Client: What surface does my minibinder cover on its target, a DUF2007 domain-containing protein from Marinifilaceae?

Target sequence: MTDGTELTCVFVGSLVDVKYYKERLDELAISSLLKDDFSSGTIVGIGGVPNSVELLVAEEDAEKARACIDELQKG

Starting binder: SMSRAEVERTIRRYRAGFEQFAADLRRHFPDRSDLIDLAVDVGIDIAEIMIRAGVLPSRRGVLRYQERVYDALAN

Predicted starting complex, target first:
């Protein structure tokens, strides 16, 4: 990710959804970071996947990234 | 060491997590269901083997596996 640039979260969800949006942002040449909030030695989920994977971008790209994700969520 | 009941509850938790991962994958790769089922079944079996041997699969390890499954489907 960019040096000295502040990162902001633009989406939180499952690994699959984060990977999907990251690929869509790559197509727009927007660098993004997948961040998983790891807990040591434990996996959670009874009937549900923890939707805690984050997609981060540089603050300067946040408006464009969010617009892209919003459009993808509309269909 | 884990009791027998604790082992079975843990296996159910990991299975549920992998089943949600499969559902998420089918939303993005609806034509790859047989490959999704195979990869998810392998993940469940490996998790069960580990848990019965007294080793908890880590969240990082599970998400790393899941990310590789996603990448194989996307490429």
């Amino acid at each position: 990710m960019t040096d000295g640039t502040e990162l902001t979260c633009v989406f939180v969800g499952s690994l699959v959804d984060v990977k999907y949006y990251k690929e869509r942002l790559d197509e727009l040449a927007i660098s993004s970071l997948l961040k998983d909030d790891f807990s040591s030695g434990t996996i959670v989920g009874i009937g549900g996947v923890p939707n805690s994977v984050e997609l981060l971008v540089a603050e300067e790209d946040a408006e464009k990234a969010r617009a892209c994700i919003d459009e993808l969520q509309k269909g | 060491s884990m009791s027998r009941a604790e082992v079975e509850r843990t296996i159910r938790r990991y299975r549920a997590g992998f089943e949600q991962f499969a559902a998420d994958l089918r939303r993005h790769f609806p034509d790859r269901s047989d490959l999704i089922d195979l990869a998810v079944d392998v993940g469940i079996d490996i998790a069960e083997i580990m848990i019965r041997a007294g080793v908890l699969p880590s969240r990082r390890g599970v998400l790393r596996y899941q990310e590789r499954v996603y990448d194989a489907l996307a490429n």

Consultant: It covers a target helix bearing hydrophobic L15, V16 and Y20 among charged D17, K19 and E23, plus a neighbouring patch running from D36 and F38 into a glycine-rich loop around I46. The binder meets this surface with helices 1 and 3. All structures and outcomes here are computed, with nothing measured in a lab.

Client: The first trial makes Q66→F and Y70→F in binder helix 3. Q66 grazes target L15, while Y70 lies against target V16, K19 and E23 and hydrogen-bonds to E23. Is it true that predicted recognition suffers?

Consultant: True, it suffers, and the binder has no reliable placement. Losing the tyrosine hydroxyl may matter, but so may the added bulk at 66.

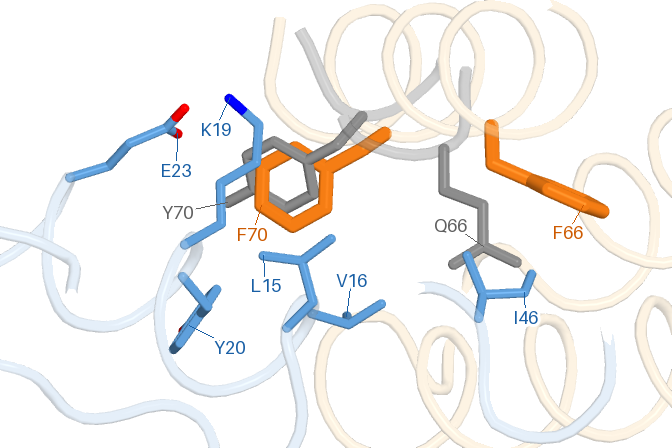
Y70→F and Q66→F near target L15, V16 and E23, with old side chains gray, new ones orange and target residues blue. Throughout, dashed lines are the polar contacts of just the one model drawn; a bond that most other predictions lack is treated as absent in the text.

Client: Binder D71 in helix 3 forms a salt bridge with target K19 but sits near the like-charged E23. Does D71→M make a better or worse binder?

Consultant: A worse one, by prediction, with no dependable pose. The salt bridge probably outweighs any repulsion.

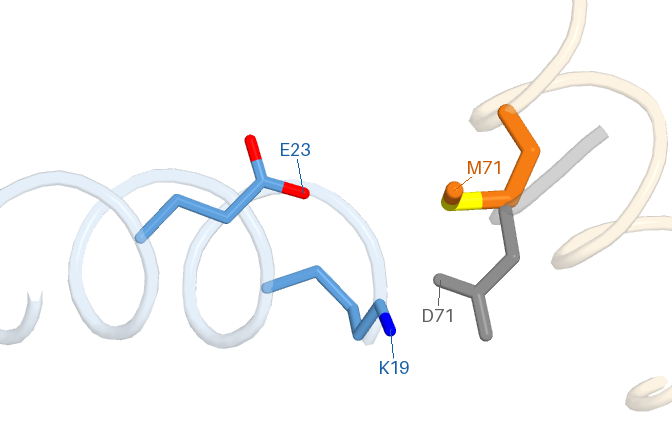
D71→M beside target K19 and E23.

Client: Binder D24 in helix 1 hydrogen-bonds to target S14 and touches V16, while binder E67 in helix 3 pairs with target K19. Is binding worse or better with D24→N and E67→Q?

Consultant: Worse, as modelled, and the placement is uncertain. Amides keep the shape but remove the charge, which suggests at least one acid matters.

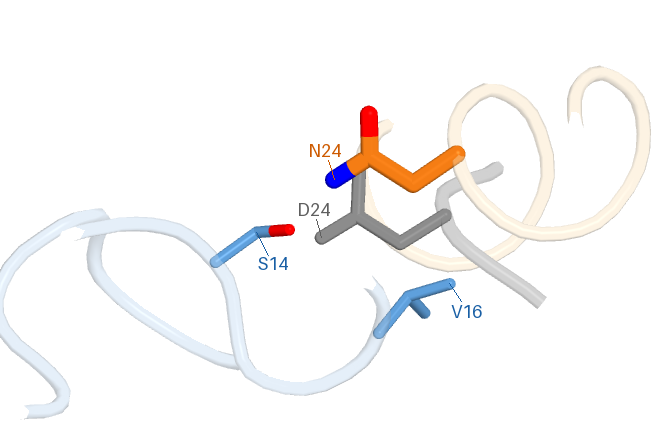
D24→N beside target S14 and V16.

Client: Binder R13 in helix 1 rests on target I46. Does R13→W hold the target more firmly than the best design so far?

Consultant: No, the expected grip is similar, so the edit is dropped. Tryptophan covers target G45, I46 and G47 and hydrogen-bonds to the I46 backbone. Why that brings no gain is unclear.

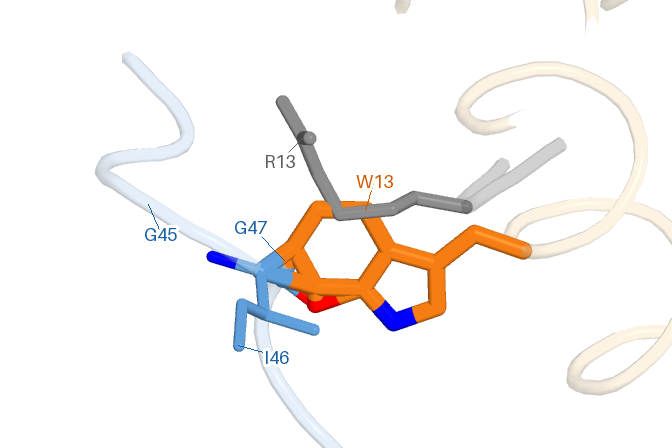
R13→W at target G45, I46 and G47.

Client: Binder Q20 in helix 1 has no lasting target contact, while R59 in helix 3 salt-bridges target D36 and touches F38. Q20→L with R59→K would impair recognition: true?

Consultant: Not true; predicted recognition stays steady. Lysine lies against target F38, G41 and T42 without the bridge. Binder V62 gains target I46, and binder Y70 hydrogen-bonds to the target's Y20 backbone, perhaps compensating.

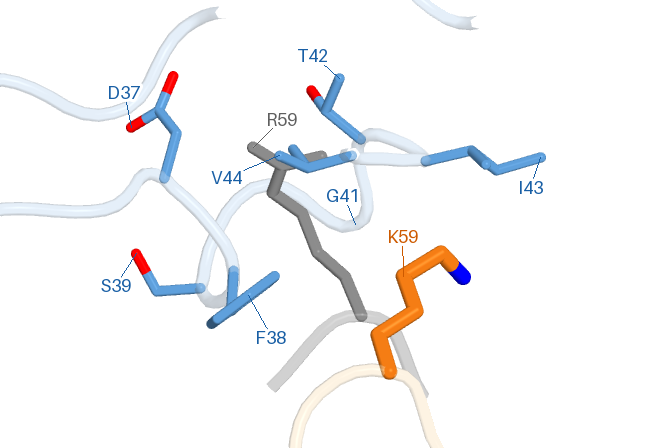
R59→K near target F38, G41 and T42.

Client: Neither binder Q20 nor R60, in helix 3, consistently touches the target. Do Q20→D and R60→K make a better or worse binder?

Consultant: Neither; it is predicted to be comparable. The replacements make no steady contact either, which probably explains it.

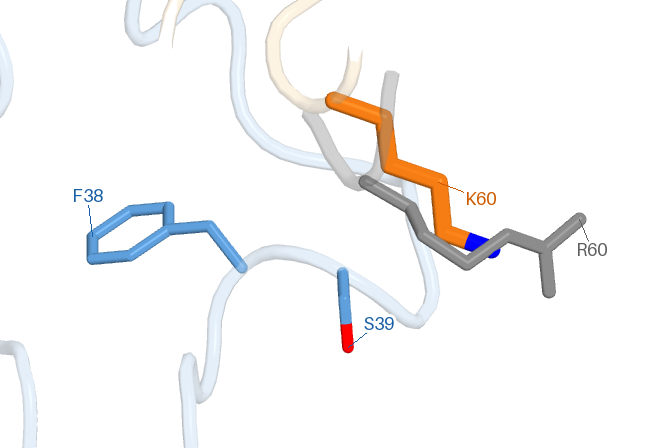
R60→K with target F38 and S39.

Client: Binder L56, in a loop, also lacks a steady partner. Is binding worse or better with L56→Y and R60→M?

Consultant: Neither; computed binding is about unchanged. Tyrosine reaches target V44, methionine brushes target D36, and binder Y70 bonds to the target's Y20 backbone. These additions seem to count for little.

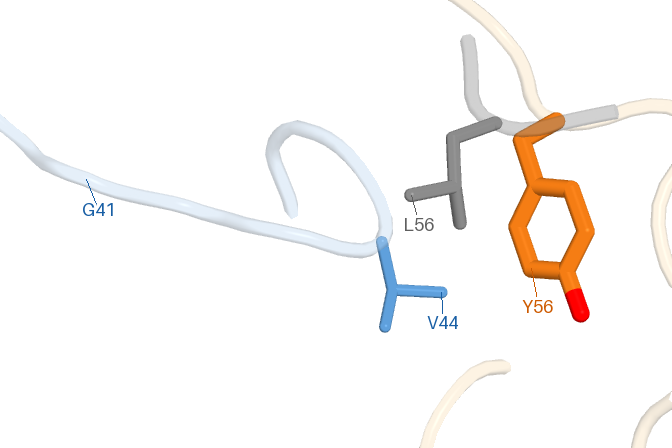
L56→Y near target G41 and V44.

Client: Binder L35 in helix 2 makes no regular contact, and Q66 only skims target L15. Do L35→Q and Q66→I give a firmer hold?

Consultant: No, about as firm in the prediction. Isoleucine settles against target L15, while binder D24 comes near the like-charged target D17, possibly offsetting that. The starting sequence remains the best design so far.

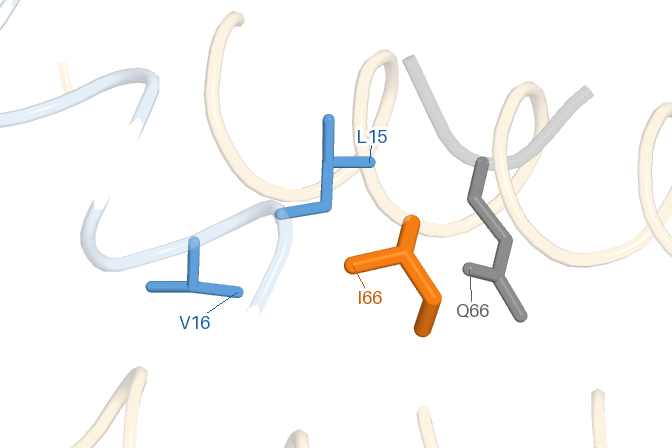
Q66→I beside target L15 and V16.

Client: In binder helix 1, R27 salt-bridges target D17, and H28 hydrogen-bonds to D17 while touching target V16 and Y20. Is it true that R27→P with H28→Q impairs recognition?

Consultant: True, modelled recognition is impaired, and no clear pose emerges. Proline removes the charge and may distort the helix, while glutamine gives up a ring. Either could be responsible.

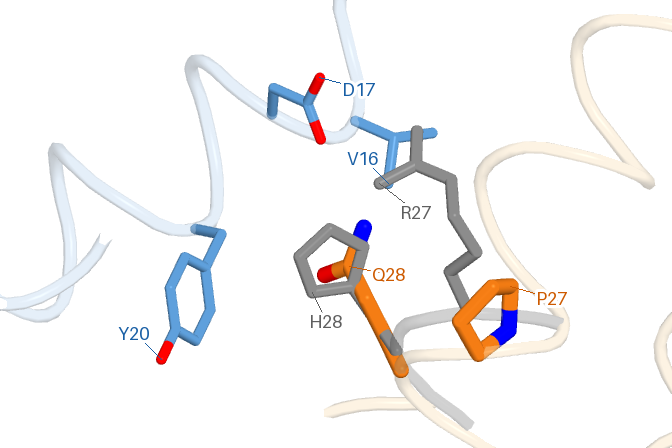
R27→P and H28Q's glutamine, overlaid on the earlier pose by target V16, D17 and Y20.

Client: Does H28→Y alone, replacing that same histidine against target V16, D17 and Y20, make a better or worse binder?

Consultant: A far better one, by prediction. Tyrosine keeps those contacts, including the hydrogen bond, and now also packs against target D17. Its larger ring probably fills the site more fully while still offering the acid a donor. This becomes the best design so far.

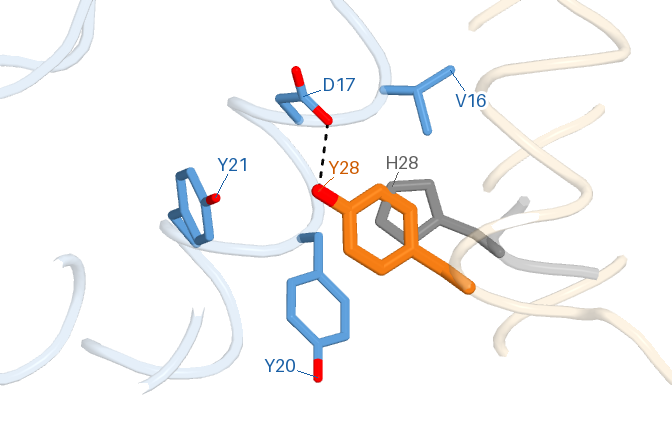
H28→Y among target V16, D17, Y20 and Y21.

Client: In that design, binder E67 pairs with target K19, and Y70 lies on target V16, K19 and E23, hydrogen-bonding to E23 and the Y20 backbone. Is binding worse or better with E67→Y and Y70→M?

Consultant: Far worse, as computed, with no trustworthy placement. Removing both the acid and the original tyrosine probably loosens helix 3 from the target helix, though their shares cannot be separated.

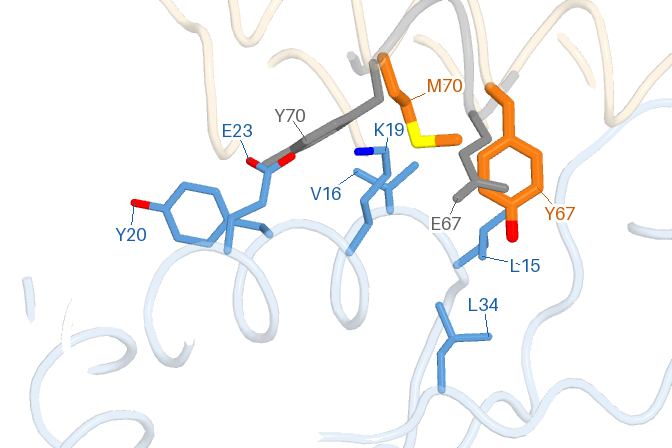
E67→Y and Y70→M near target V16, K19, Y20 and E23.

Client: Binder R59 pairs with target D36 and touches F38, while L63, a turn along helix 3, contacts target L15 and D36. Do R59→Q and L63→D hold the target more firmly?

Consultant: No, far less firmly in the prediction, and the pose is unresolved. Since the bridge is dispensable in the R59→K trial, I suspect the aspartate, which trades hydrophobic packing for an acid near target D36.

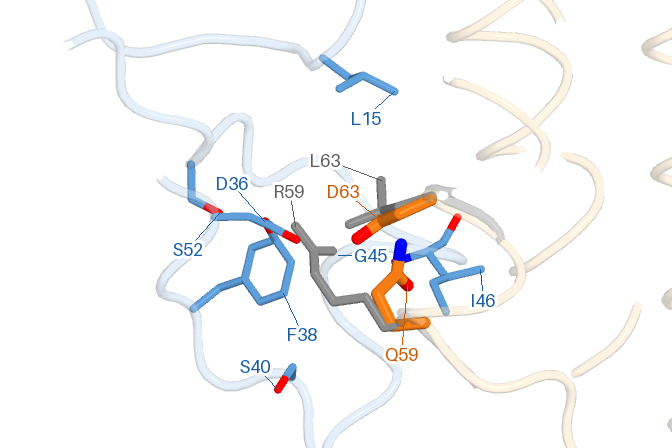
R59→Q and L63→D, overlaid on the earlier pose by target L15, D36 and F38.

Client: Binder D24 now simply rests on target V16. D24→P would impair recognition: true?

Consultant: True, predicted recognition falls. Proline still touches target V16, so the contacts don't explain it. Lacking a backbone NH, it may strain helix 1.

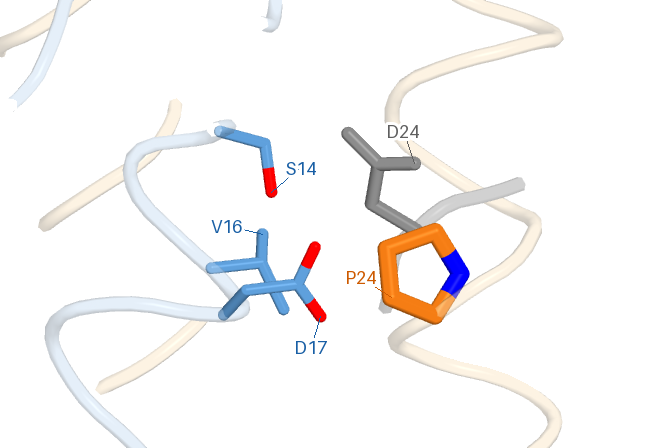
D24→P near target S14, V16 and D17.

Client: With binder D24 on target V16, and R59 on target D36 and F38, do D24→Q and R59→F make a better or worse binder?

Consultant: Neither; it models as comparable, and neither edit is kept. The pose shifts: glutamine retains target V16, phenylalanine meets target I43 and G48, and binder L63 reaches target P50. Loop packing may make up for the lost salt bridge.

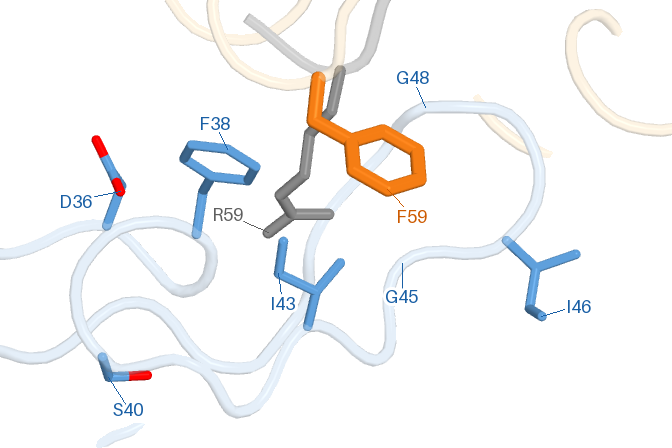
R59→F near target D36, F38, I43 and G48.

Client: Binder R13 now only grazes target I46, G47 and G48, and L63 sits against target L15 and D36. Is binding worse or better with R13→E and L63→E?

Consultant: Worse, as modelled. Binder E13 brushes target G45 and I46. Binder E63 keeps leucine's partners but brings negative charge beside target D36, and binder E67 gains target L15 while losing its bridge to K19. Repulsion and that lost bridge are plausible causes.

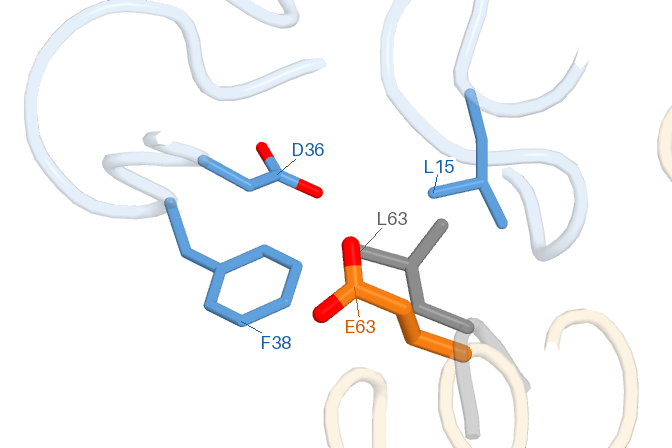
L63→E beside target L15, D36 and F38.

Client: R59→Y replaces the binder arginine on target D36 and F38, and L63→F replaces the leucine on target L15 and D36. Together, do they hold more firmly than the best design so far?

Consultant: Yes, far more firmly by prediction, and both are kept. Binder Y59 hydrogen-bonds to target D36, nestles among D36, F38, S39, I43, I46, V49 and P50, and bonds backbone to backbone with I43. Binder F63 adds target V49 to leucine's partners. Elsewhere, binder R13 bonds to the target's G45 backbone, and binder E67 shifts its packing from target K19 to L15, keeping the salt bridge. The rings probably fill the space beside the loop while the hydroxyl satisfies the acid, but neither edit can be credited alone.

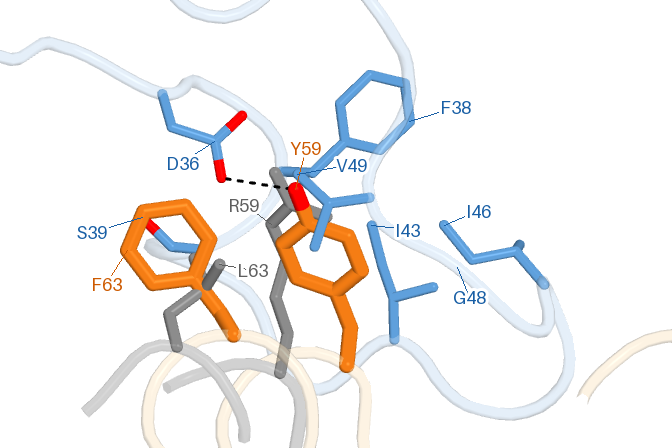
R59→Y and L63→F among target D36, F38, I43, I46 and V49.

Client: Which design is best overall?

Consultant: The one carrying H28→Y, R59→Y and L63→F. It is predicted to bind far better than the start, with a confidently modelled interface.

Final binder: SMSRAEVERTIRRYRAGFEQFAADLRRYFPDRSDLIDLAVDVGIDIAEIMIRAGVLPSYRGVFRYQERVYDALAN

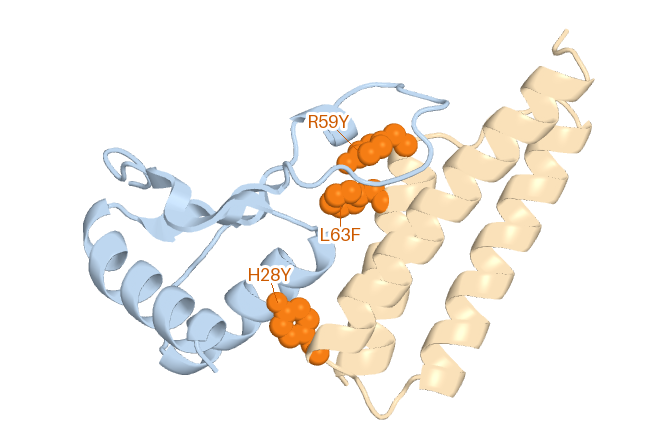
The final complex, with the target pale blue, the binder pale orange and the side chains changed from the start as orange spheres.

Client: What does this target want from a binder?

Consultant: The predictions favor aromatic packing combined with hydrogen bonds to the target's acids: binder Y28 to D17, Y59 to D36 and Y70 to E23. Binder F63, alongside Y59, supplies a hydrophobic face for target L15 and V49, and binder F21 and L25 cover target V16. Complementary charges flank this core, with binder R27 facing target D17 and binder E67 and D71 facing target K19. Binder R13 and Y14 hydrogen-bond to the target loop's backbone at G45.

Binder positions 20, 35, 56 and 60 appear tolerant of the edits tried. The predictions disfavor proline in helix 1, acids at 63, replacing Y70 and removing the acids that face target K19, though much of that evidence comes from paired edits.